# Side-chain changes in a minibinder for ZapA

Our target was the cell division protein ZapA from Negativicutes.

Target sequence: MSEIKNKVTVEIYGESYALKGNLEEARIRRLAVMLDERMKKTAKVNLRLSPAKIAVLTALNIADEFLRLEQDYLELLELIKEDK

Starting minibinder sequence: SKRLKEFIEKVRLDASIVKLLLMILEEANGGEEGMSEETKKFKSEVDGHVNRIEELLDRLESGGLSKDEMIEIVEEMLENNRQIRRLIIDYFS

A model of the two together, with the target as the first chain:
């Protein structure tokens, strides 16, 4: 089974990446802008950290978002169970 | 179901961001060949959970599900969500 992989070069927080994956080019570019914005926001709070440290902190912030998602899942389950 | 639609969009966005994280990780290591066995395992496990969540989202969006079917799908998505969070924390901290 073959997988279609797009190769798109993006710049994220001043570093260039030649990304390959199964996401379409337009989506990769939109997500790269969003990640760049998150890293810049993180950098404003944590003065002049290296790009590698900013990337690690950003990944951990994403993990924290997944913890918050758990509450969204539980709330949705409550709504479904209460559905009339 | 405006609430359900908003939920689905939020989960899809976060899944897509995780997919981007994995693409960056691969590139930062010099491609698949440059990744350690630990990194390959991390990427493979996270990819699996993200793909499963997306499959389950597609079922929610298509509709025609009983109440029990919706509960089962959302519970499975939640379990996959917990695994993604655990894997990211373990790998990066």
């Amino acid at each position: 089974m073959s997988e279609i992989k797009n190769k798109v070069t993006v710049e994220i927080y001043g570093e260039s990446y030649a990304l390959k994956g199964n996401l379409e080019e337009a989506r990769i570019r939109r997500l790269a802008v969003m990640l760049d914005e998150r890293m810049k926001k993180t950098a404003k709070v944590n003065l002049r950290l290296s790009p590698a440290k900013i990337a690690v902190l950003t990944a951990l912030n994403i993990a924290d978002e997944f913890l918050r998602l758990e509450q969204d899942y539980l709330e949705l389950l409550e709504l479904i169970k209460e559905d009339k | 179901s405006k609430r359900l639609k908003e939920f689905i969009e939020k989960v899809r966005l976060d899944a897509s961001i995780v997919k981007l994280l994995l693409m960056i990780l691969e590139e930062a290591n010099g491609g698949e060949e440059g990744m350690s066995e630990e990194t390959k395992k991390f990427k493979s496990e996270v990819d699996g959970h993200v793909n499963r969540i997306e499959e389950l989202l597609d079922r929610l969006e298509s509709g025609g599900l009983s109440k029990d079917e919706m509960i089962e799908i959302v519970e499975e998505m939640l379990e996959n969500n917990r695994q993604i969070r655990r894997l990211i924390i373990d790998y990066f901290s």

Every structure and change in binding described here was predicted by computer, and none was measured.

## Ile84→Arg

We began in the binder's third helix, where Ile84, which lay against target Phe66, became arginine. This mutant was expected to reduce affinity greatly. It could not be placed reliably on ZapA, so we had no new contacts to inspect. Most likely, a long, charged side chain was poorly tolerated beside that aromatic ring.

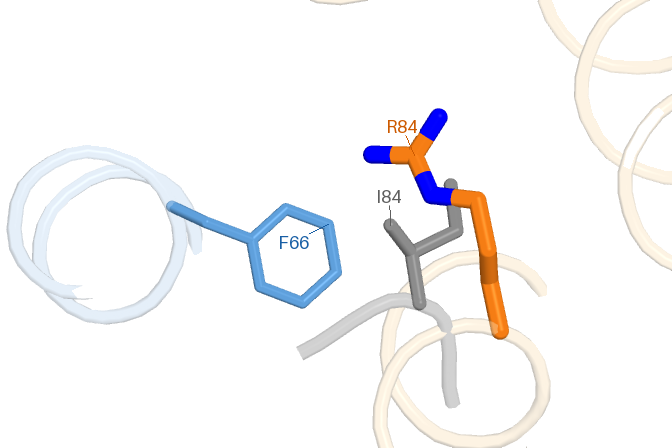
Ile84→Arg beside target Phe66, with the old side chain gray, the new one orange and the target residue blue. Throughout, dashed lines are the polar contacts of just the one model drawn; only those that persist from model to model count as bonds in the text.

## Ile88→Leu

One turn along, binder Ile88 rested on target Ala63 and was changed to leucine. The mutation was expected to enhance affinity, and it entered the working design, the best sequence so far and the basis for further mutants. Leucine still touched Ala63, so the contacts alone gave no explanation. Perhaps branching farther from the backbone suited the helix or improved the fit.

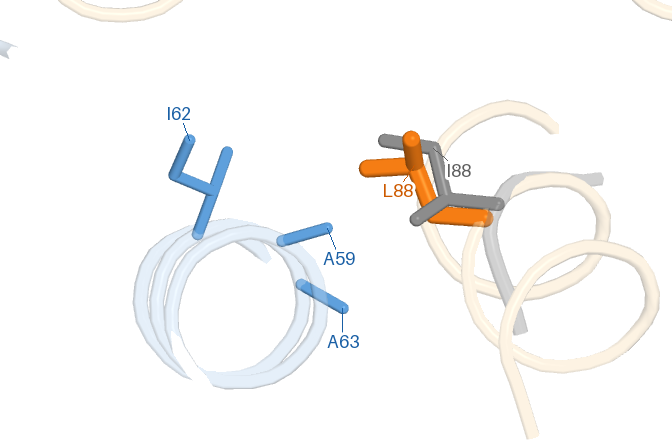
Ile88→Leu with target Ala59, Ile62 and Ala63.

## Val74→Ile

Earlier in that helix, binder Val74 met target Leu76 and Leu77. Isoleucine was expected to leave affinity about the same, so we kept valine. The larger residue touched the same leucines, and a salt bridge appeared between binder Glu75 and target Lys81. Apparently neither the extra carbon nor that charge pair added much.

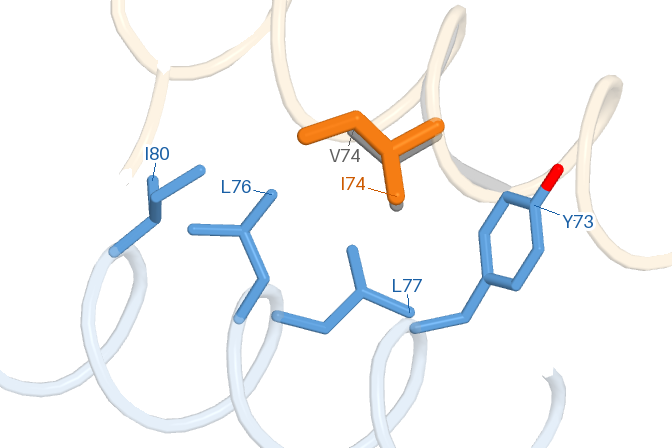
Val74→Ile among target Tyr73, Leu76, Leu77 and Ile80.

## Glu54→Leu

In the binder's second helix, Glu54 had no lasting contact with ZapA. Replacing it with leucine made little difference to expected affinity, and glutamate stayed. Leucine found no steady partner either, presumably because this position lay away from the interface.

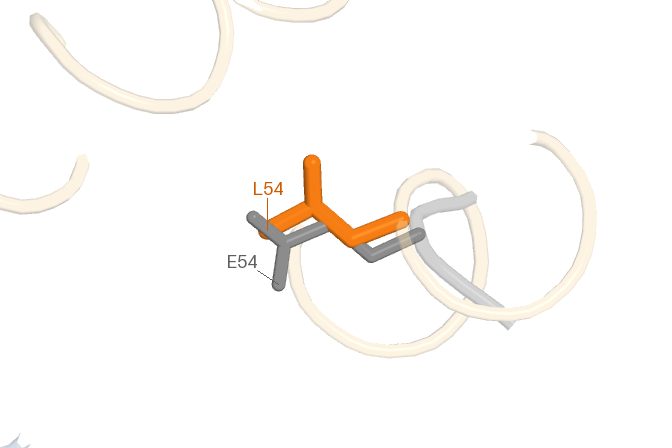
Glu54→Leu, with no target residue near enough to be drawn.

## Val18→Tyr

Moving to the binder's first helix, we came to Val18, which touched target Phe66 and was replaced by tyrosine. A large reduction in affinity was expected, and we retained valine.

Tyrosine still met Phe66, but its neighbors' contacts changed. Binder Leu13 lost target Met34, which binder Ile17 picked up, and binder Ser16 lost target Leu31. The bulky ring may have pushed the helix out of its earlier seating.

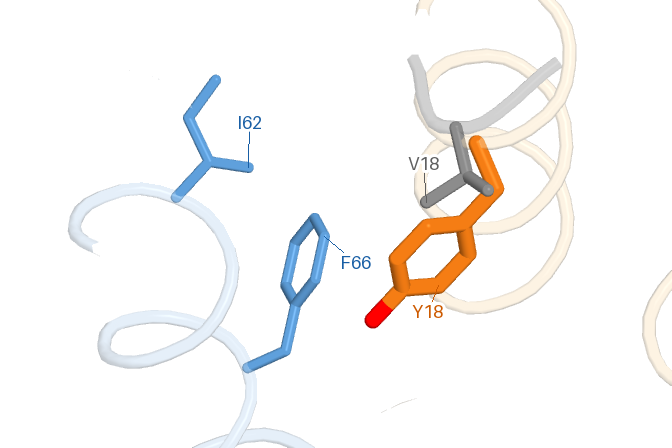
Val18→Tyr near target Ile62 and Phe66.

## Ile84→Val

Back at binder Ile84, against target Phe66, the replacement was now valine. Affinity was expected to hold roughly steady, and isoleucine remained. Valine preserved the Phe66 contact. Taken with the arginine mutant, this suggested that the site could spare a carbon as long as it stayed nonpolar.

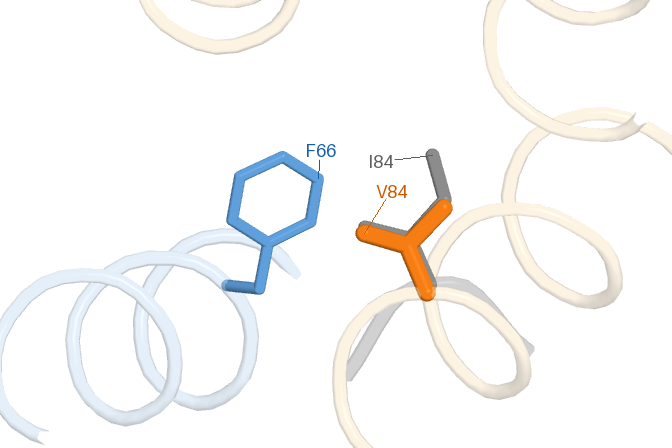
Ile84→Val beside target Phe66.

## Ile71→Tyr

Ile71, in the binder's third helix, leaned on target Ile80 and Lys81. With tyrosine there, no clear change in affinity was expected, and the mutation was not kept. The ring touched target Leu77 and Ile80, while binder Glu75 lost target Leu77 and binder Ile89 lost target Ala63. It looked like a roughly even trade.

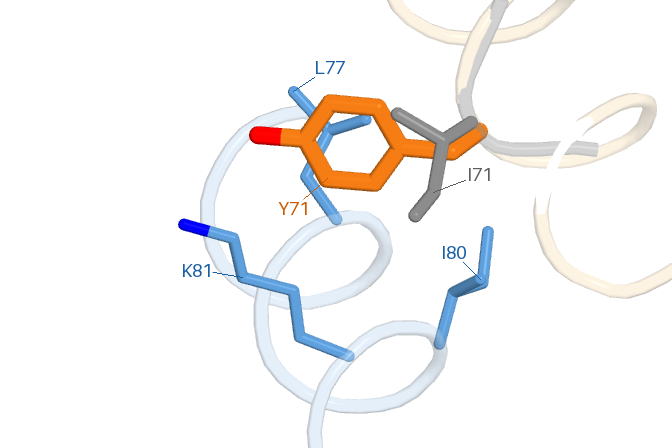
Ile71→Tyr with target Leu77, Ile80 and Lys81.

## Lys19→Ser and Asn81→Ile

This mutant changed two binder helices. In the first, Lys19, which touched target Leu23, became serine. In the third, isoleucine replaced Asn81, which lay against target Phe66 and Tyr73 and hydrogen-bonded to the Phe66 backbone. Together they were expected to reduce affinity, and both were dropped.

Serine had no stable partner. Isoleucine still touched Phe66 but gave up Tyr73 and the hydrogen bond, which its side chain could not make. Other contacts shifted too, including a new salt bridge from binder Asp14 to target Arg38. The missing hydrogen bond was a plausible cause, but neither mutation was tried alone.

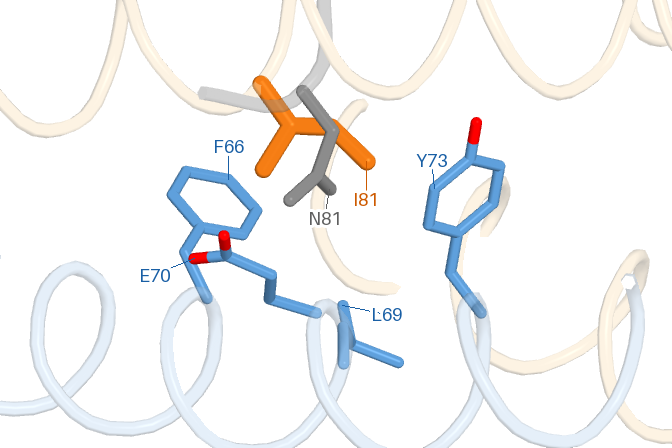
Asn81→Ile with target Phe66, Leu69, Glu70 and Tyr73.

## Arg82→Lys

Next door, binder Arg82 formed a salt bridge with target Glu70. Lysine was expected to have little effect on affinity, so arginine stayed. The new residue touched Glu70 without the bridge, and binder Lys67 no longer rested against target Lys81. The bridge therefore seemed to contribute little, as often happens when water competes for the charges.

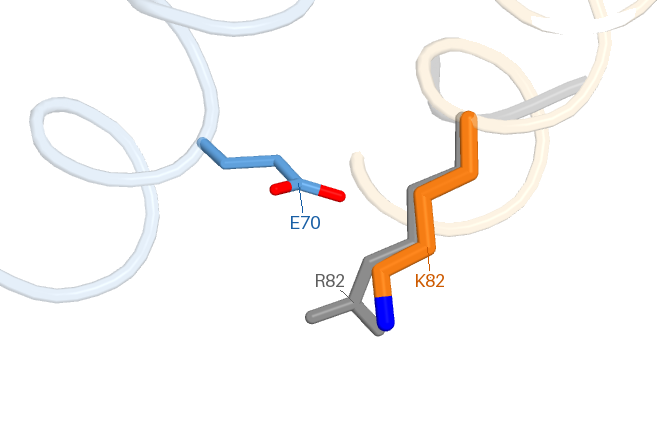
Arg82→Lys beside target Glu70.

## Ile24→Phe

Ile24, in the binder's first helix, sat on the target's strand residues Ile12, Tyr17 and Leu19. Changing it to phenylalanine left expected affinity about level, and the working design stood. The ring kept Ile12 and Tyr17 but exchanged Leu19 for target Leu35, probably one hydrophobic contact standing in for another.

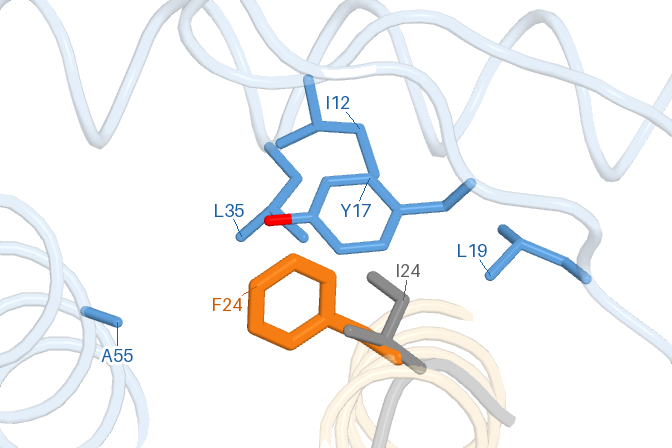
Ile24→Phe among target Ile12, Tyr17, Leu19, Leu35 and Ala55.

## Arg85→Leu

Arg85, in the binder's third helix, stretched across target Ala63, Phe66 and Leu67, and here it became leucine. The mutation was expected to reduce affinity, and we set it aside.

Leucine held Ala63 and Leu67 but missed Phe66. Contacts also rearranged along the binder's first helix, which lost some with target Ala18, Leu19 and Leu69 and gained others. Arginine's long carbon stem may have supplied a reach that leucine lacked, even though leucine was more hydrophobic.

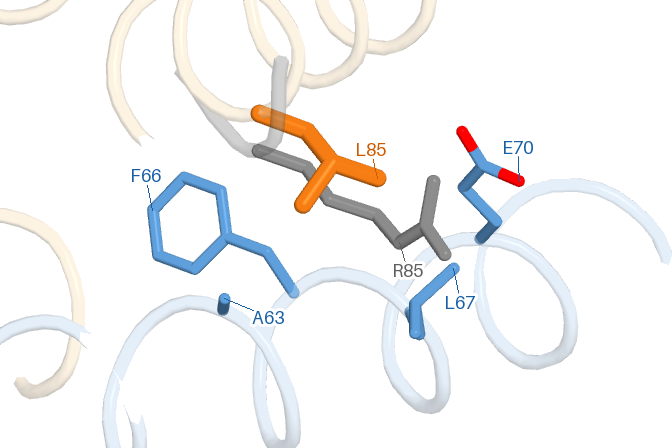
Arg85→Leu with target Ala63, Phe66, Leu67 and Glu70.

## Leu4→Met

Near the binder's amino terminus, Leu4 touched target Leu76. Methionine was expected neither to enhance nor to reduce affinity appreciably, and leucine stayed. The partner was still Leu76, so either nonpolar side chain seemed adequate.

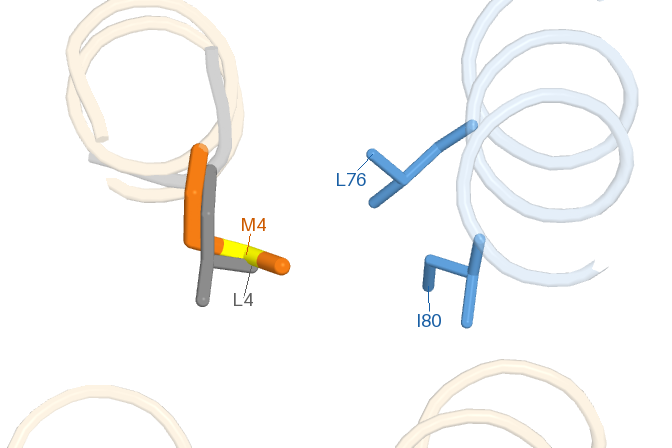
Leu4→Met near target Leu76 and Ile80.

## Leu20→Phe

Farther along the first helix, binder Leu20 lay against target Leu31 and Leu35. For the phenylalanine mutant, expected affinity was essentially unchanged, and we kept leucine. Yet the ring held those partners and also reached target Ile12, Leu19, Ile28 and Ala32. The contacts did not explain this outcome, though a cost of fitting the ring might have offset its wider coverage.

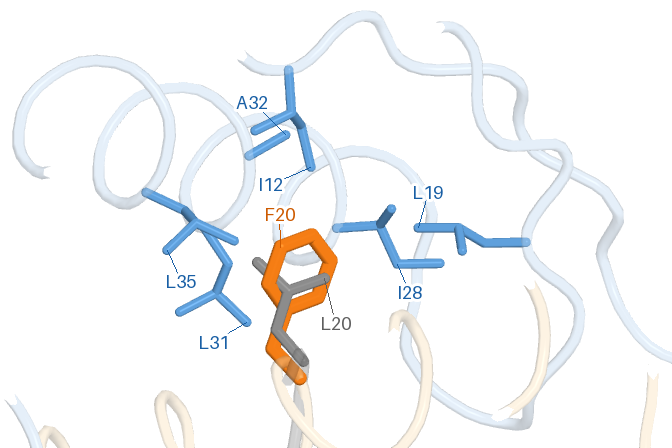
Leu20→Phe among target Ile12, Leu19, Ile28, Leu31, Ala32 and Leu35.

## Ala28→Lys and Val74→Ile

Ala28, in the binder's first helix, only grazed target Tyr17 and became lysine. Alongside it, binder Val74, on target Leu76 and Leu77, again became isoleucine. The pair was expected to enhance affinity, and both joined the working design.

Lysine now lay against Tyr17. Isoleucine kept both leucines, the salt bridge from binder Glu75 to target Lys81 reappeared, and binder Ile89 lost target Ala63. Since Val74→Ile alone had produced that bridge without a predicted gain, the lysine probably made the difference, by itself or in combination. Its long chain could cover an aromatic surface that alanine scarcely reached.

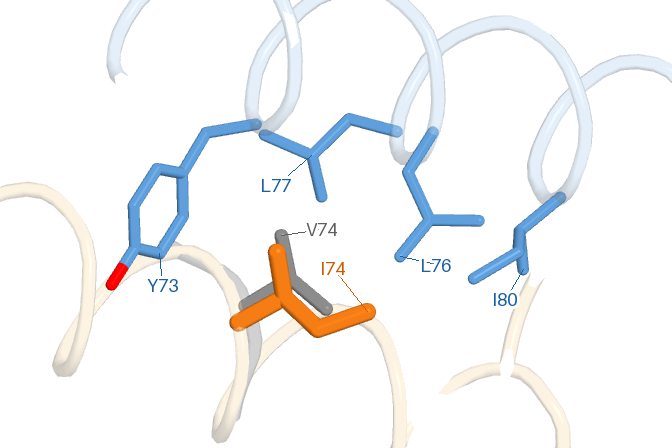
Val74→Ile with target Tyr73, Leu76, Leu77 and Ile80.

## Ile17→Met

In the middle of the binder's first helix, Ile17 contacted target Ile62. Methionine was expected to enhance affinity, and we carried it into the working design.

It retained Ile62 and extended to target Leu31, Met34 and Leu35, although binder Arg85 lost target Ala63 and binder Phe92 lost target Val56. A flexible, unbranched side chain probably filled hydrophobic space beyond the reach of isoleucine.

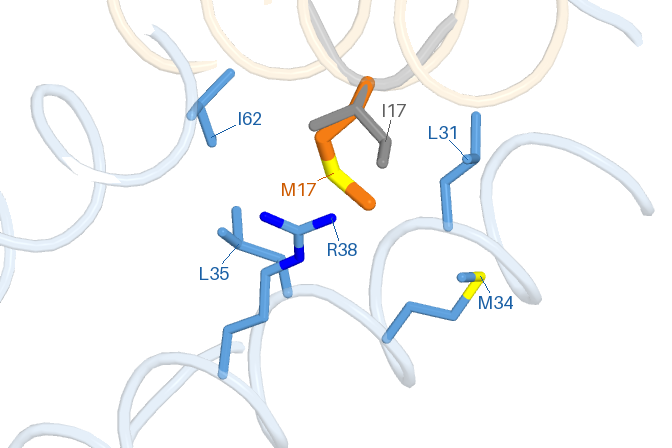
Ile17→Met among target Leu31, Met34, Leu35, Arg38 and Ile62.

## Phe7→Asn and Leu20→Phe

Both mutations lay in the binder's first helix. Phe7, which covered target Asp72, Tyr73 and Leu76, became asparagine, while binder Leu20, against target Leu31 and Leu35, became phenylalanine. This combination was expected to reduce affinity sharply, and neither mutation was kept.

Asparagine held only Leu76, while the new phenylalanine made the same broad contacts as before. Elsewhere, binder Leu21 changed partners and binder Lys67 lost its hydrogen bond to the backbone of target Lys81. Because Leu20→Phe alone had been neutral, losing the Phe7 ring was the likelier cause. However, binder Met17 now shared Leu31 and Leu35, so we could not exclude crowding there.

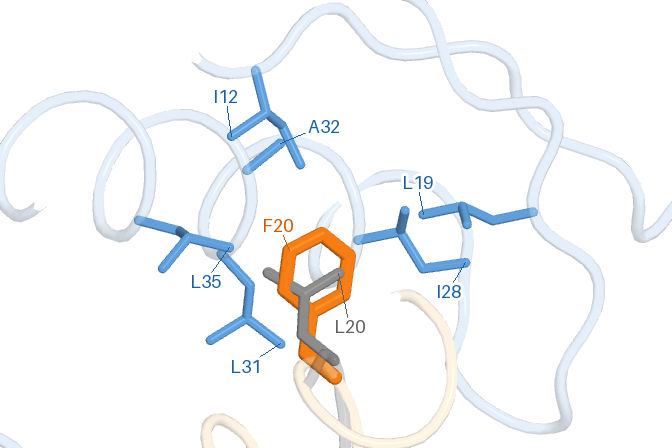
Leu20→Phe with target Ile12, Leu19, Ile28, Leu31, Ala32 and Leu35.

## Glu27→Ser

Glu27, in the binder's first helix, touched target Tyr17 and Ala18 and hydrogen-bonded to the Ala18 backbone. With serine, affinity was expected to stay much the same, and glutamate remained. Serine kept Tyr17 and a hydrogen bond to that backbone, though binder Ile24 lost target Leu19. Bonding to the strand may have mattered more than length or charge.

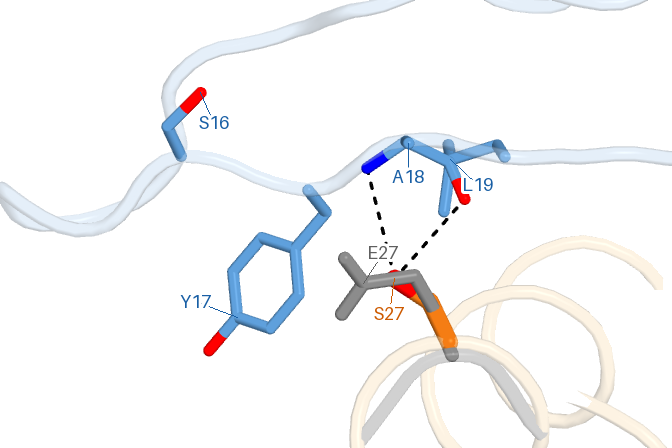
Glu27→Ser beside target Ser16, Tyr17, Ala18 and Leu19.

## Leu21→Met

In the same helix, binder Leu21 sat on target Ala59 and was changed to methionine. A reduction in affinity was expected, so we retained leucine. Methionine left Ala59 for target Ile62, binder Met17 lost Ile62, and binder Arg85 regained target Ala63. The two methionines may have competed for the same space.

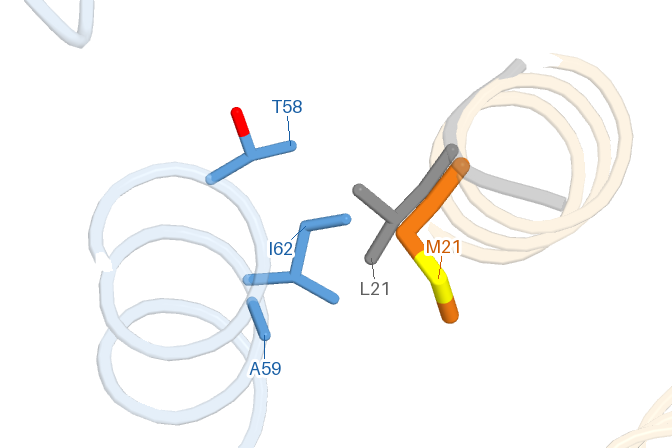
Leu21→Met near target Thr58, Ala59 and Ile62.

## Ile17→Met, Ala28→Lys, Val74→Ile and Ile88→Leu together

The best design carried these four mutations. Relative to the start, they were expected to enhance affinity greatly, and the interface was predicted with confidence.

Final sequence: SKRLKEFIEKVRLDASMVKLLLMILEEKNGGEEGMSEETKKFKSEVDGHVNRIEELLDRLESGGLSKDEMIEIIEEMLENNRQIRRLLIDYFS

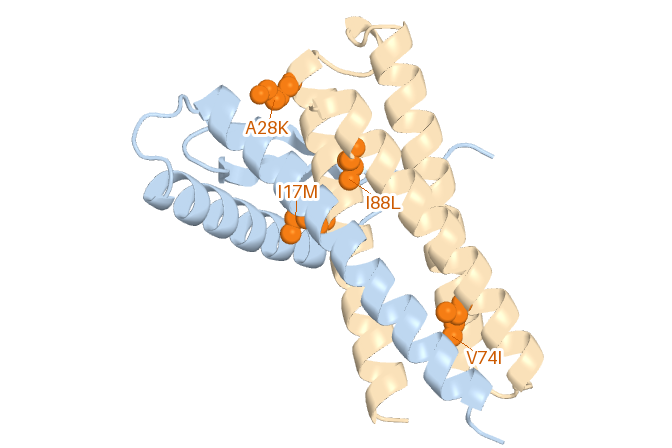
The whole final complex, with ZapA pale blue, the binder pale orange and the side chains that differ from the start as orange spheres.

So what did ZapA want from a binder? The predictions favored a long, mostly hydrophobic face built from the first and third helices. Around target Phe66, they favored compact nonpolar residues at binder positions 18 and 84, the long reach of Arg85 and, less certainly, the hydrogen-bonding Asn81. Around target Tyr73 and Leu76, they appeared to favor an aromatic ring at binder position 7, with valine or isoleucine at 74.

Shape seemed to count as much as hydrophobicity. The preferred binder residues were leucines at 21 and 88, over target Ala59 and Ala63, and a flexible methionine at 17, between target Leu31, Met34, Leu35 and Ile62. Binder positions 20 and 24 accepted either aliphatic or aromatic residues when changed singly. By target Tyr17 and Ala18, the predictions allowed a long or short hydrogen-bonding residue at binder position 27 and probably favored lysine at 28.

In the binder, they argued against arginine at 84, a bulky ring at 18, leucine at 85, methionine at 21 alongside Met17, and probably a small polar residue at 7. An extra salt bridge or a wider spread of contacts did not by itself ensure higher predicted affinity.